Mutational analysis of an antibody Fv against a Treponema Hpt domain-containing protein

The target, an Hpt domain-containing protein from Treponema sp. or one domain of it, has the sequence: MTIRECYEKSGEDFNEVYERLLSEDRIIRFAIKFFETPEFSELEKALEEKNADAAFRAAHTFKGNALSMGFLVLAQKVSDIVELLRPRPSAEPGLDEALALFKDFKTEYERIKDIFQELQ

The starting antibody Fv has the sequence: VH: QVQLEQSGAEVKKPGSSVKVSCKASGPISDDYVISWVRQAPGQGLEWMGRIDPLTGKTNYAQKFQGRVTFTADKSTATSYMELRSLKSEDTAVYYCARSPITPSEGGIYVWGLGTTVTVSS VL: DIVMTQSPLSLPVIPGEPASISCRSSQSLLSSNGINYLDWYLQKPGQSPQLLIYLASNRDSGVPDRFSGSGSGTDFTLTISRVEAEDVGVYYCLQNSPSRPSTFGGGTKLEIK

Structure prediction before any mutation:
């Protein structure tokens, strides 16, 4: 499956990503790295350990990476988690709600990862 | 931390050309964009263009089209801006600035200190 | 090239009070994927510019949360909820689409008054 076919199957806009990243080879390298970076597993672990600060940092980094790759559904789902975990002087972080949202986020992450595992 | 080192100040005559260098040091990637931005004395920032050193693709502001050339040498992590047919209006501080092409950290967050170019007869 | 119009040109503020800076583009900055390619920069006296906000609403690392960006399409706002003395300088918006020439706004000088 080509990089373009992977984006099409995922429902994301390959042409928009190409206009920003300028090279298919670069997109392929970054897509492979995206699913190898530790931020997904770090976010999962931090939520399990109820470590709001670590979860916020991992989620925030993941969101930026997802936007860069044009994975906009992933970016939106993790953005909702980022906002629940963002440090606020007047409020505790929403760890329980973030963990609940994480289930749907994980499902989308694994769907996209499975599609991109077919990249040739 | 990536740092950008620019070449020294230049004094040029009208009608001549200037070539400013911008060398990156620190953690170096093939996947970044170099922007060139100038600021005339007492004026605002003016975007001149960008180059992707990996692909050599450039994008120039319309005002500079035909007068400016960006080049990059990946082996030395150095980018160059050449501005031709200089006029007194080109007297400015010229910044190089770097952003990741995948902006997980955002826009243009690494800036050089600037190179003063003075164009006088 | 896209024209960026910034207002006000000068913004005197009292420390502790809010401030708001507007930036308008001649064309929509909203891409087909829902991303607004609009950045905010601060240039403090005698310094190179520094990034505050990218993609309309994302704070750069280390930027205090009293800074926030909002807006979409053609109208964008930088808000400082409580101005501090260290916030003095000139603020610029930048239309920063990777597929076309970028454009700075004219700048807003924030001064303590």
């Amino acid at each position: 499956m080509t990089i373009r076919e992977c984006y099409e199957k995922s429902g994301e806009d390959f042409n928009e990503v190409y206009e920003r990243l300028l090279s298919e080879d670069r997109i392929i390298r970054f897509a492979i790295k995206f699913f190898e970076t530790p931020e997904f597993s770090e976010l999962e672990k931090a939520l399990e350990e109820k470590n709001a600060d670590a979860a916020f940092r991992a989620a925030h980094t993941f969101k930026g990476n997802a936007l860069s790759m044009g994975f906009l559904v992933l970016a939106q789902k993790v953005s909702d988690i980022v906002e629940l975990l963002r440090p606020r002087p007047s409020a505790e972080p929403g760890l329980d709600e973030a963990l609940a949202l994480f289930k749907d986020f994980k499902t989308e992450y694994e769907r996209i990862k499975d599609i991109f595992q077919e990249l040739q | 931390q990536v740092q950008l080192e620019q070449s020294g100040a230049e004094v040029k005559k009208p009608g001549s050309s200037v070539k400013v260098s911008c060398k990156a040091s620190g953690p170096i990637s093939d996947d970044y964009v170099i922007s060139w931005v100038r600021q005339a004395p007492g004026q605002g920032l003016e975007w001149m263009g960008r180059i992707d050193p990996l692909t050599g693709k450039t994008n120039y502001a319309q005002k500079f089209q035909g007068r400016v050339t960006f080049t990059a040498d990946k082996s030395t992590a150095t980018s160059y801006m050449e501005l031709r047919s200089l006029k007194s209006e080109d007297t400015a501080v010229y910044y190089c600035a770097r952003s990741p092409i995948t902006p997980s950290e955002g826009g243009i967050y690494v800036w050089g200190l600037g190179t003063t170019v003075t164009v006088s007869s | 090239d896209i024209v960026m119009t910034q207002s006000p040109l000068s913004l005197p503020v009292i420390p502790g009070e809010p401030a708001s800076i507007s930036c308008r583009s001649s064309q929509s900055l909203l891409s087909s994927n829902g991303i607004n390619y609009l950045d905010w920069y601060l240039q403090k006296p005698g310094q190179s510019p520094q990034l505050l906000i990218y993609l309309a609403s994302n704070r750069d690392s280390g930027v205090p949360d009293r800074f926030s960006g909002s807006g979409s399409g053609t109208d964008f706002t930088l808000t400082i909820s409580r101005v501090e003395a260290e916030d003095v300088g000139v603020y610029y918006c930048l239309q920063n689409s990777p597929s076309r020439p970028s454009t700075f706004g004219g700048g807003t000088k924030l001064e303590i008054k």

The site is mostly helical. One stretch of the target, Glu16 to Lys33, mixes charged residues with Leu21, Phe30 and a loop at Leu22 and Ser23; another runs from His60 to Leu72. Binder residues are marked HC (heavy chain) or LC (light chain) and numbered sequentially along each chain, and unmarked residues belong to the target. Each candidate is made from, and compared with, the best design so far, called the incumbent. All structures and binding outcomes are computed predictions, untested by experiment.

Here LC Asn33 to Asp is examined, and predicted binding is greatly diminished. The original amide, in CDR-L1, hydrogen bonds to Glu16 and lies against Leu72. The candidate cannot be placed reliably on the target, plausibly because its new carboxylate repels that of Glu16. The incumbent stays.

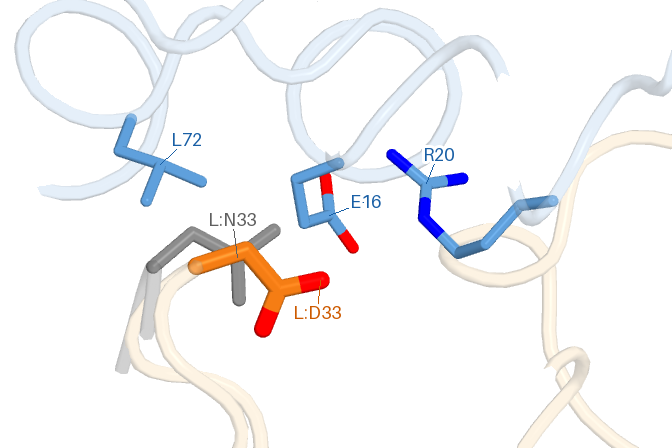
LC Asn33 to Asp is overlaid on the earlier pose near Glu16, Arg20 and Leu72, with the old side chain gray, the new one orange and target residues blue. These views use one predicted model apiece and draw its polar contacts as dashes; the text counts only contacts that most of the models share.

Given HC Thr102 to Ile, predicted binding rises. In CDR-H3, threonine touches Leu21, Phe30 and Ser68, and isoleucine keeps the contacts with Leu21 and Phe30. Exchanging a hydroxyl for more hydrocarbon probably suits these nonpolar neighbours. The candidate becomes the incumbent.

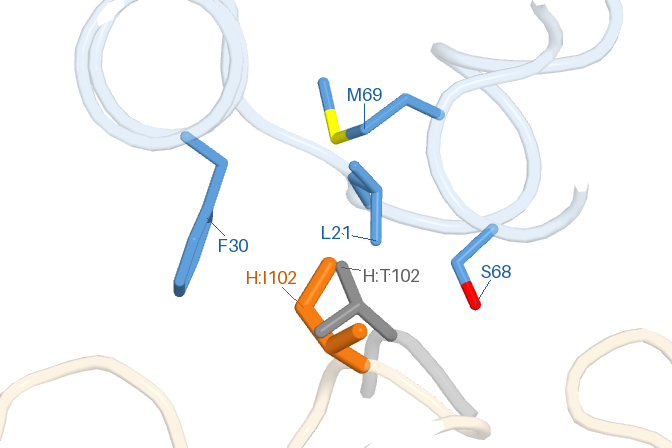
HC Thr102 to Ile is shown with Leu21, Phe30, Ser68 and Met69.

The HC Leu54 to Tyr candidate is set against the incumbent, and its modelled binding is judged better. Leucine, in CDR-H2, meets only Arg26, whereas tyrosine also reaches Asp25 and hydrogen bonds to it. Elsewhere, HC Lys57 gains hydrogen bonds to Tyr18 and the Leu22 backbone, and HC Ile101 picks up Leu21. The longer side chain may help seat the loop, and the mutation is carried forward.

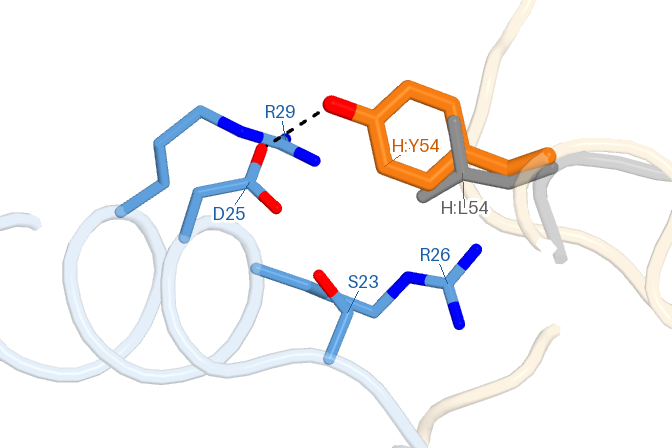
HC Leu54 to Tyr is shown with Ser23, Asp25, Arg26 and Arg29.

Mutating LC Ile35 to Asp is expected to leave the Fv a much weaker binder. This CDR-L1 isoleucine rests on Leu67, while aspartate finds no lasting partner, as might be expected of a short, charged group facing a leucine. HC Tyr54 also loses its packing against Asp25, and HC Thr55 and HC Lys57 lose theirs against Leu22. The mutation is dropped.

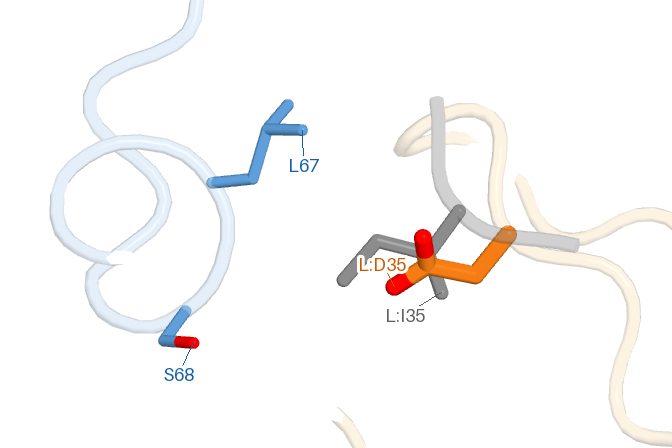
LC Ile35 to Asp is shown with Leu67 and Ser68.

With HC Asp52 to Phe, the Fv is predicted to bind far less avidly. The CDR-H2 aspartate sits against Leu22 and forms a salt bridge with Arg26, but the candidate has no dependable bound arrangement. Phenylalanine cannot supply that charge pairing, and its ring may also crowd the site. The incumbent is retained.

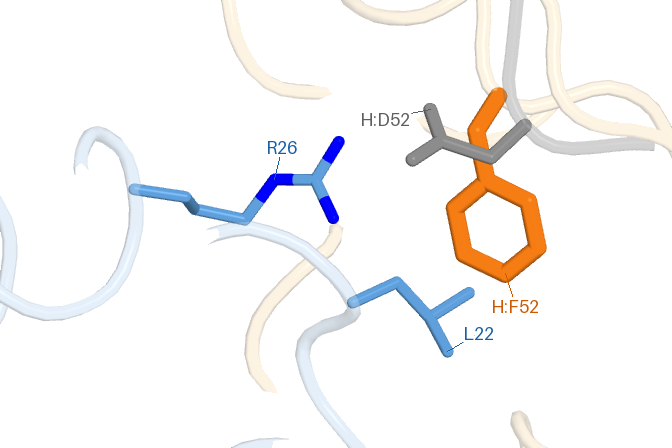
HC Asp52 to Phe is shown with Leu22 and Arg26.

Here HC Ile101 to Gln is examined, and computed binding is sharply diminished. The CDR-H3 isoleucine nestles among Leu21, Arg26 and Phe30. With glutamine, the binding mode becomes uncertain, which suggests that a polar amide is poorly accommodated on this largely nonpolar surface. Isoleucine is kept.

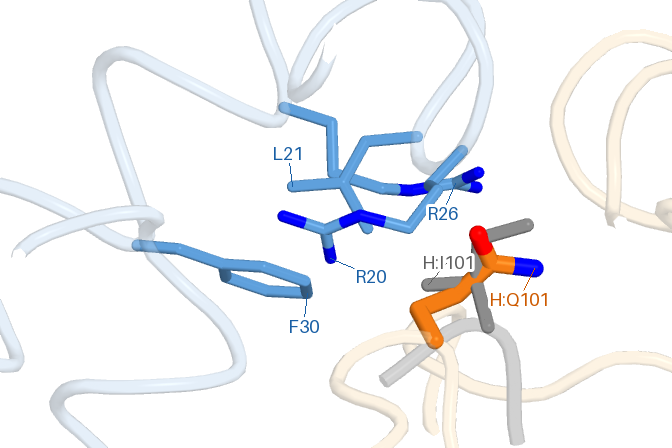
HC Ile101 to Gln is shown with Arg20, Leu21, Arg26 and Phe30.

Given LC Pro98 to Lys, predicted binding drops. Proline in CDR-L3 leans on Arg20, whereas lysine makes no persistent contact, although LC Asn33 regains its hydrogen bond to Glu16. A positive charge near arginine may be unfavourable, as may the loss of proline's rigidity. The incumbent stands.

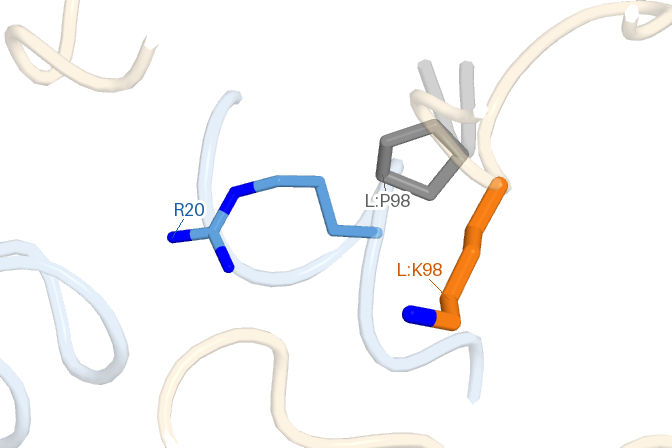
LC Pro98 to Lys is shown with Arg20.

The candidate combining HC Ile108 to Thr with LC Ser97 to Leu is compared with the incumbent, and its predicted binding is judged better. Neither position, in CDR-H3 and CDR-L3 respectively, steadily touches the target before or after. Elsewhere, HC Tyr54 gains Ser23 and LC Asn33 re-engages Glu16, while the HC Ser104 backbone loses a hydrogen bond to Ser68. These shifts do not clearly explain the gain, which may arise through loop shape. Neither mutation can be credited alone, and both enter the incumbent.

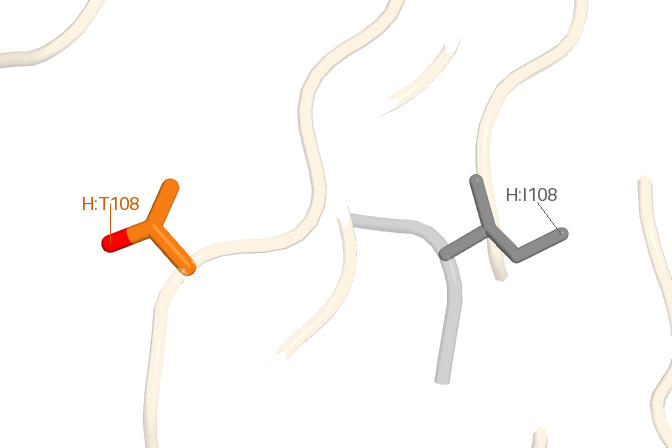
HC Ile108 to Thr is shown with the old binder overlaid on the new pose and no target residue near enough to draw.

Introducing HC Glu105 to Leu together with LC Ile35 to Tyr is expected to leave a much weaker binder. In CDR-H3, leucine gives up the glutamate's salt bridge with Lys33, keeps Phe30, and adds Phe34, Asn65 and Met69. The tyrosine keeps Leu67 and adds hydrogen bonds to Ser68 and the Gly64 backbone. However, HC Asp52 leaves Leu22, and HC Lys57 loses its hydrogen bonds. The local gains may come at the expense of overall fit, but the two mutations cannot be separated here. Neither is kept.

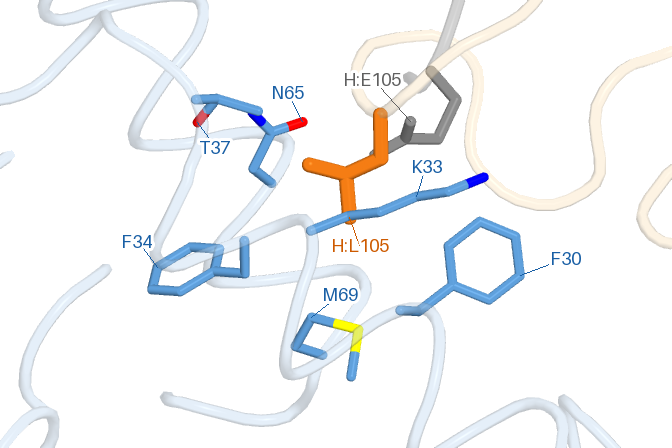
HC Glu105 to Leu is shown with Phe30, Lys33, Phe34, Asn65 and Met69.

With HC Asp31 to Leu, the modelled Fv binds far less avidly. Both side chains touch Phe30 from CDR-H1, but only aspartate forms salt bridges with Arg26 and Arg29. HC Asp30 takes over the pairing with Arg29, apparently without making up the loss, and HC Tyr54 parts from Ser23. The incumbent is unchanged.

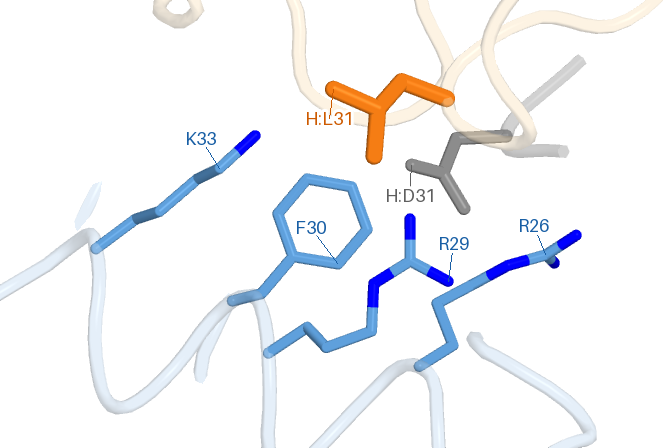
HC Asp31 to Leu is shown with Arg26, Arg29, Phe30 and Lys33.

The candidate pairing HC Asp30 to Thr with HC Tyr54 to Met is weighed against the incumbent, and its computed binding is judged roughly equivalent. HC residue 30 hydrogen bonds to Arg26 through its own backbone, so threonine preserves the bond, and methionine covers Ser23 and Arg26 as tyrosine does. This continuity probably accounts for the outcome, even though HC Lys57 loses its hydrogen bonds. The pair is not adopted.

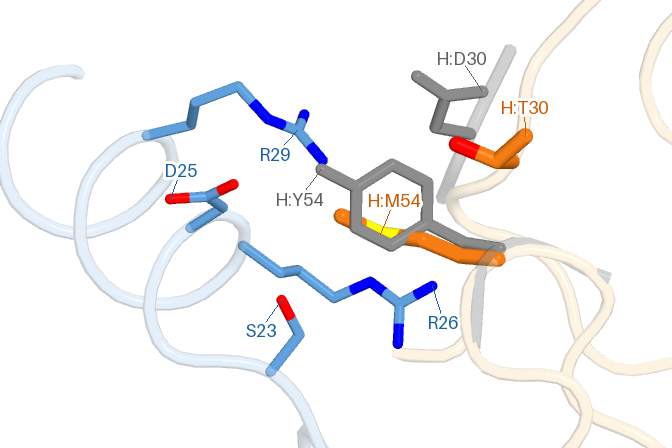
HC Tyr54 to Met and HC Asp30 to Thr are shown with Ser23, Asp25, Arg26 and Arg29.

Introducing HC Ser104 to Glu with LC Pro98 to Leu is predicted to leave a far weaker binder. The CDR-H3 serine hydrogen bonds to Asn65, Ser68 and the Gly64 backbone, whereas glutamate, perhaps too long for the space, merely rests against Ser68. The leucine only grazes Arg20, on which proline rests. Either mutation or both could be responsible, and both are discarded.

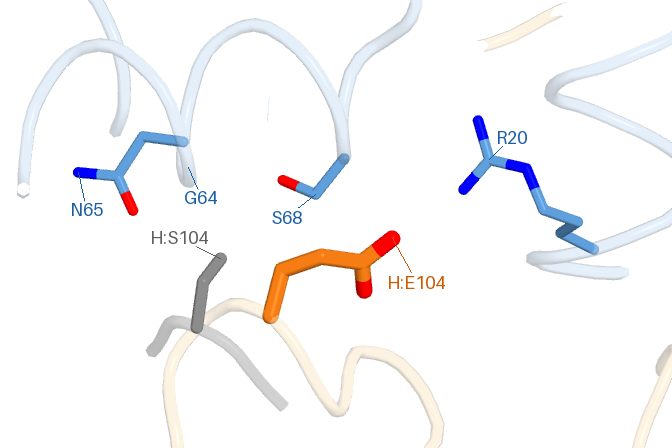
HC Ser104 to Glu is shown with Arg20, Gly64, Asn65 and Ser68.

With HC Glu105 to Phe, the Fv is expected to bind much as before. The salt bridge to Lys33 goes, as do the HC Lys57 hydrogen bonds, but phenylalanine lies against Phe30, Lys33, Phe34, Asn65 and Met69, and its backbone hydrogen bonds to Lys33. Broader packing seems to offset the lost charge pair. This tolerance hints that LC Tyr35 is the costlier partner of HC Leu105 in the earlier candidate, though leucine need not behave like phenylalanine. The incumbent remains.

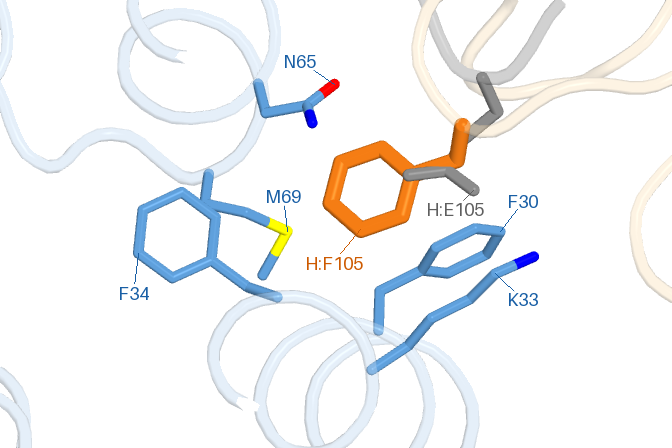
HC Glu105 to Phe is shown with Phe30, Lys33, Phe34, Asn65 and Met69.

Here HC Ile102 to Gly is examined, and predicted binding is diminished. Isoleucine in the incumbent fits against Leu21, Phe30 and Ser68, which glycine scarcely reaches. HC Ile101 gains Leu22, and HC Pro103 gains Phe30 and Asn65, but these contacts appear not to replace the missing nonpolar bulk. Isoleucine is retained.

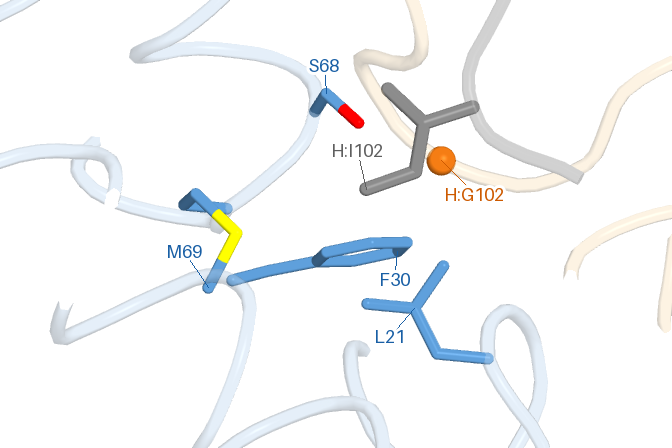
HC Ile102 to Gly is shown with Leu21, Phe30, Ser68 and Met69.

The best design overall carries HC Leu54 to Tyr, HC Thr102 to Ile, HC Ile108 to Thr and LC Ser97 to Leu. It is predicted to bind far better than the starting Fv, through a confidently modelled interface. Its sequence is: VH: QVQLEQSGAEVKKPGSSVKVSCKASGPISDDYVISWVRQAPGQGLEWMGRIDPYTGKTNYAQKFQGRVTFTADKSTATSYMELRSLKSEDTAVYYCARSPIIPSEGGTYVWGLGTTVTVSS VL: DIVMTQSPLSLPVIPGEPASISCRSSQSLLSSNGINYLDWYLQKPGQSPQLLIYLASNRDSGVPDRFSGSGSGTDFTLTISRVEAEDVGVYYCLQNLPSRPSTFGGGTKLEIK

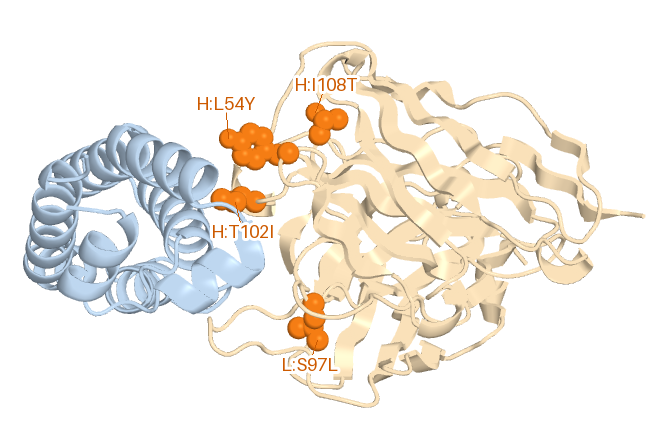
The whole final complex is shown with the target pale blue, the binder pale orange and the side chains that differ from the start as orange spheres.

Against this target, the predictions favor acidic residues facing Arg26 and Arg29, next to nonpolar packing on Leu21 and Phe30. HC Asp31 and HC Asp52 supply the charge, and HC Ile101 and HC Ile102 the packing. At HC position 54 they favor tyrosine over leucine, with methionine apparently serving too when accompanied by HC Thr30. In the light chain they prefer neutral LC Asn33 beside Glu16, LC Ile35 on Leu67 and LC Pro98 on Arg20. Support for the small, hydrogen-bonding HC Ser104, and for HC Thr108 with LC Leu97, comes only from paired mutations. HC position 105 accepts glutamate or phenylalanine, and the HC Lys57 hydrogen bonds appear dispensable.

The predictions disfavor hydrophobic replacements for HC Asp31 or HC Asp52, polar or shrunken side chains against Leu21 and Phe30, an acid facing Glu16 or Leu67, and lysine facing Arg20.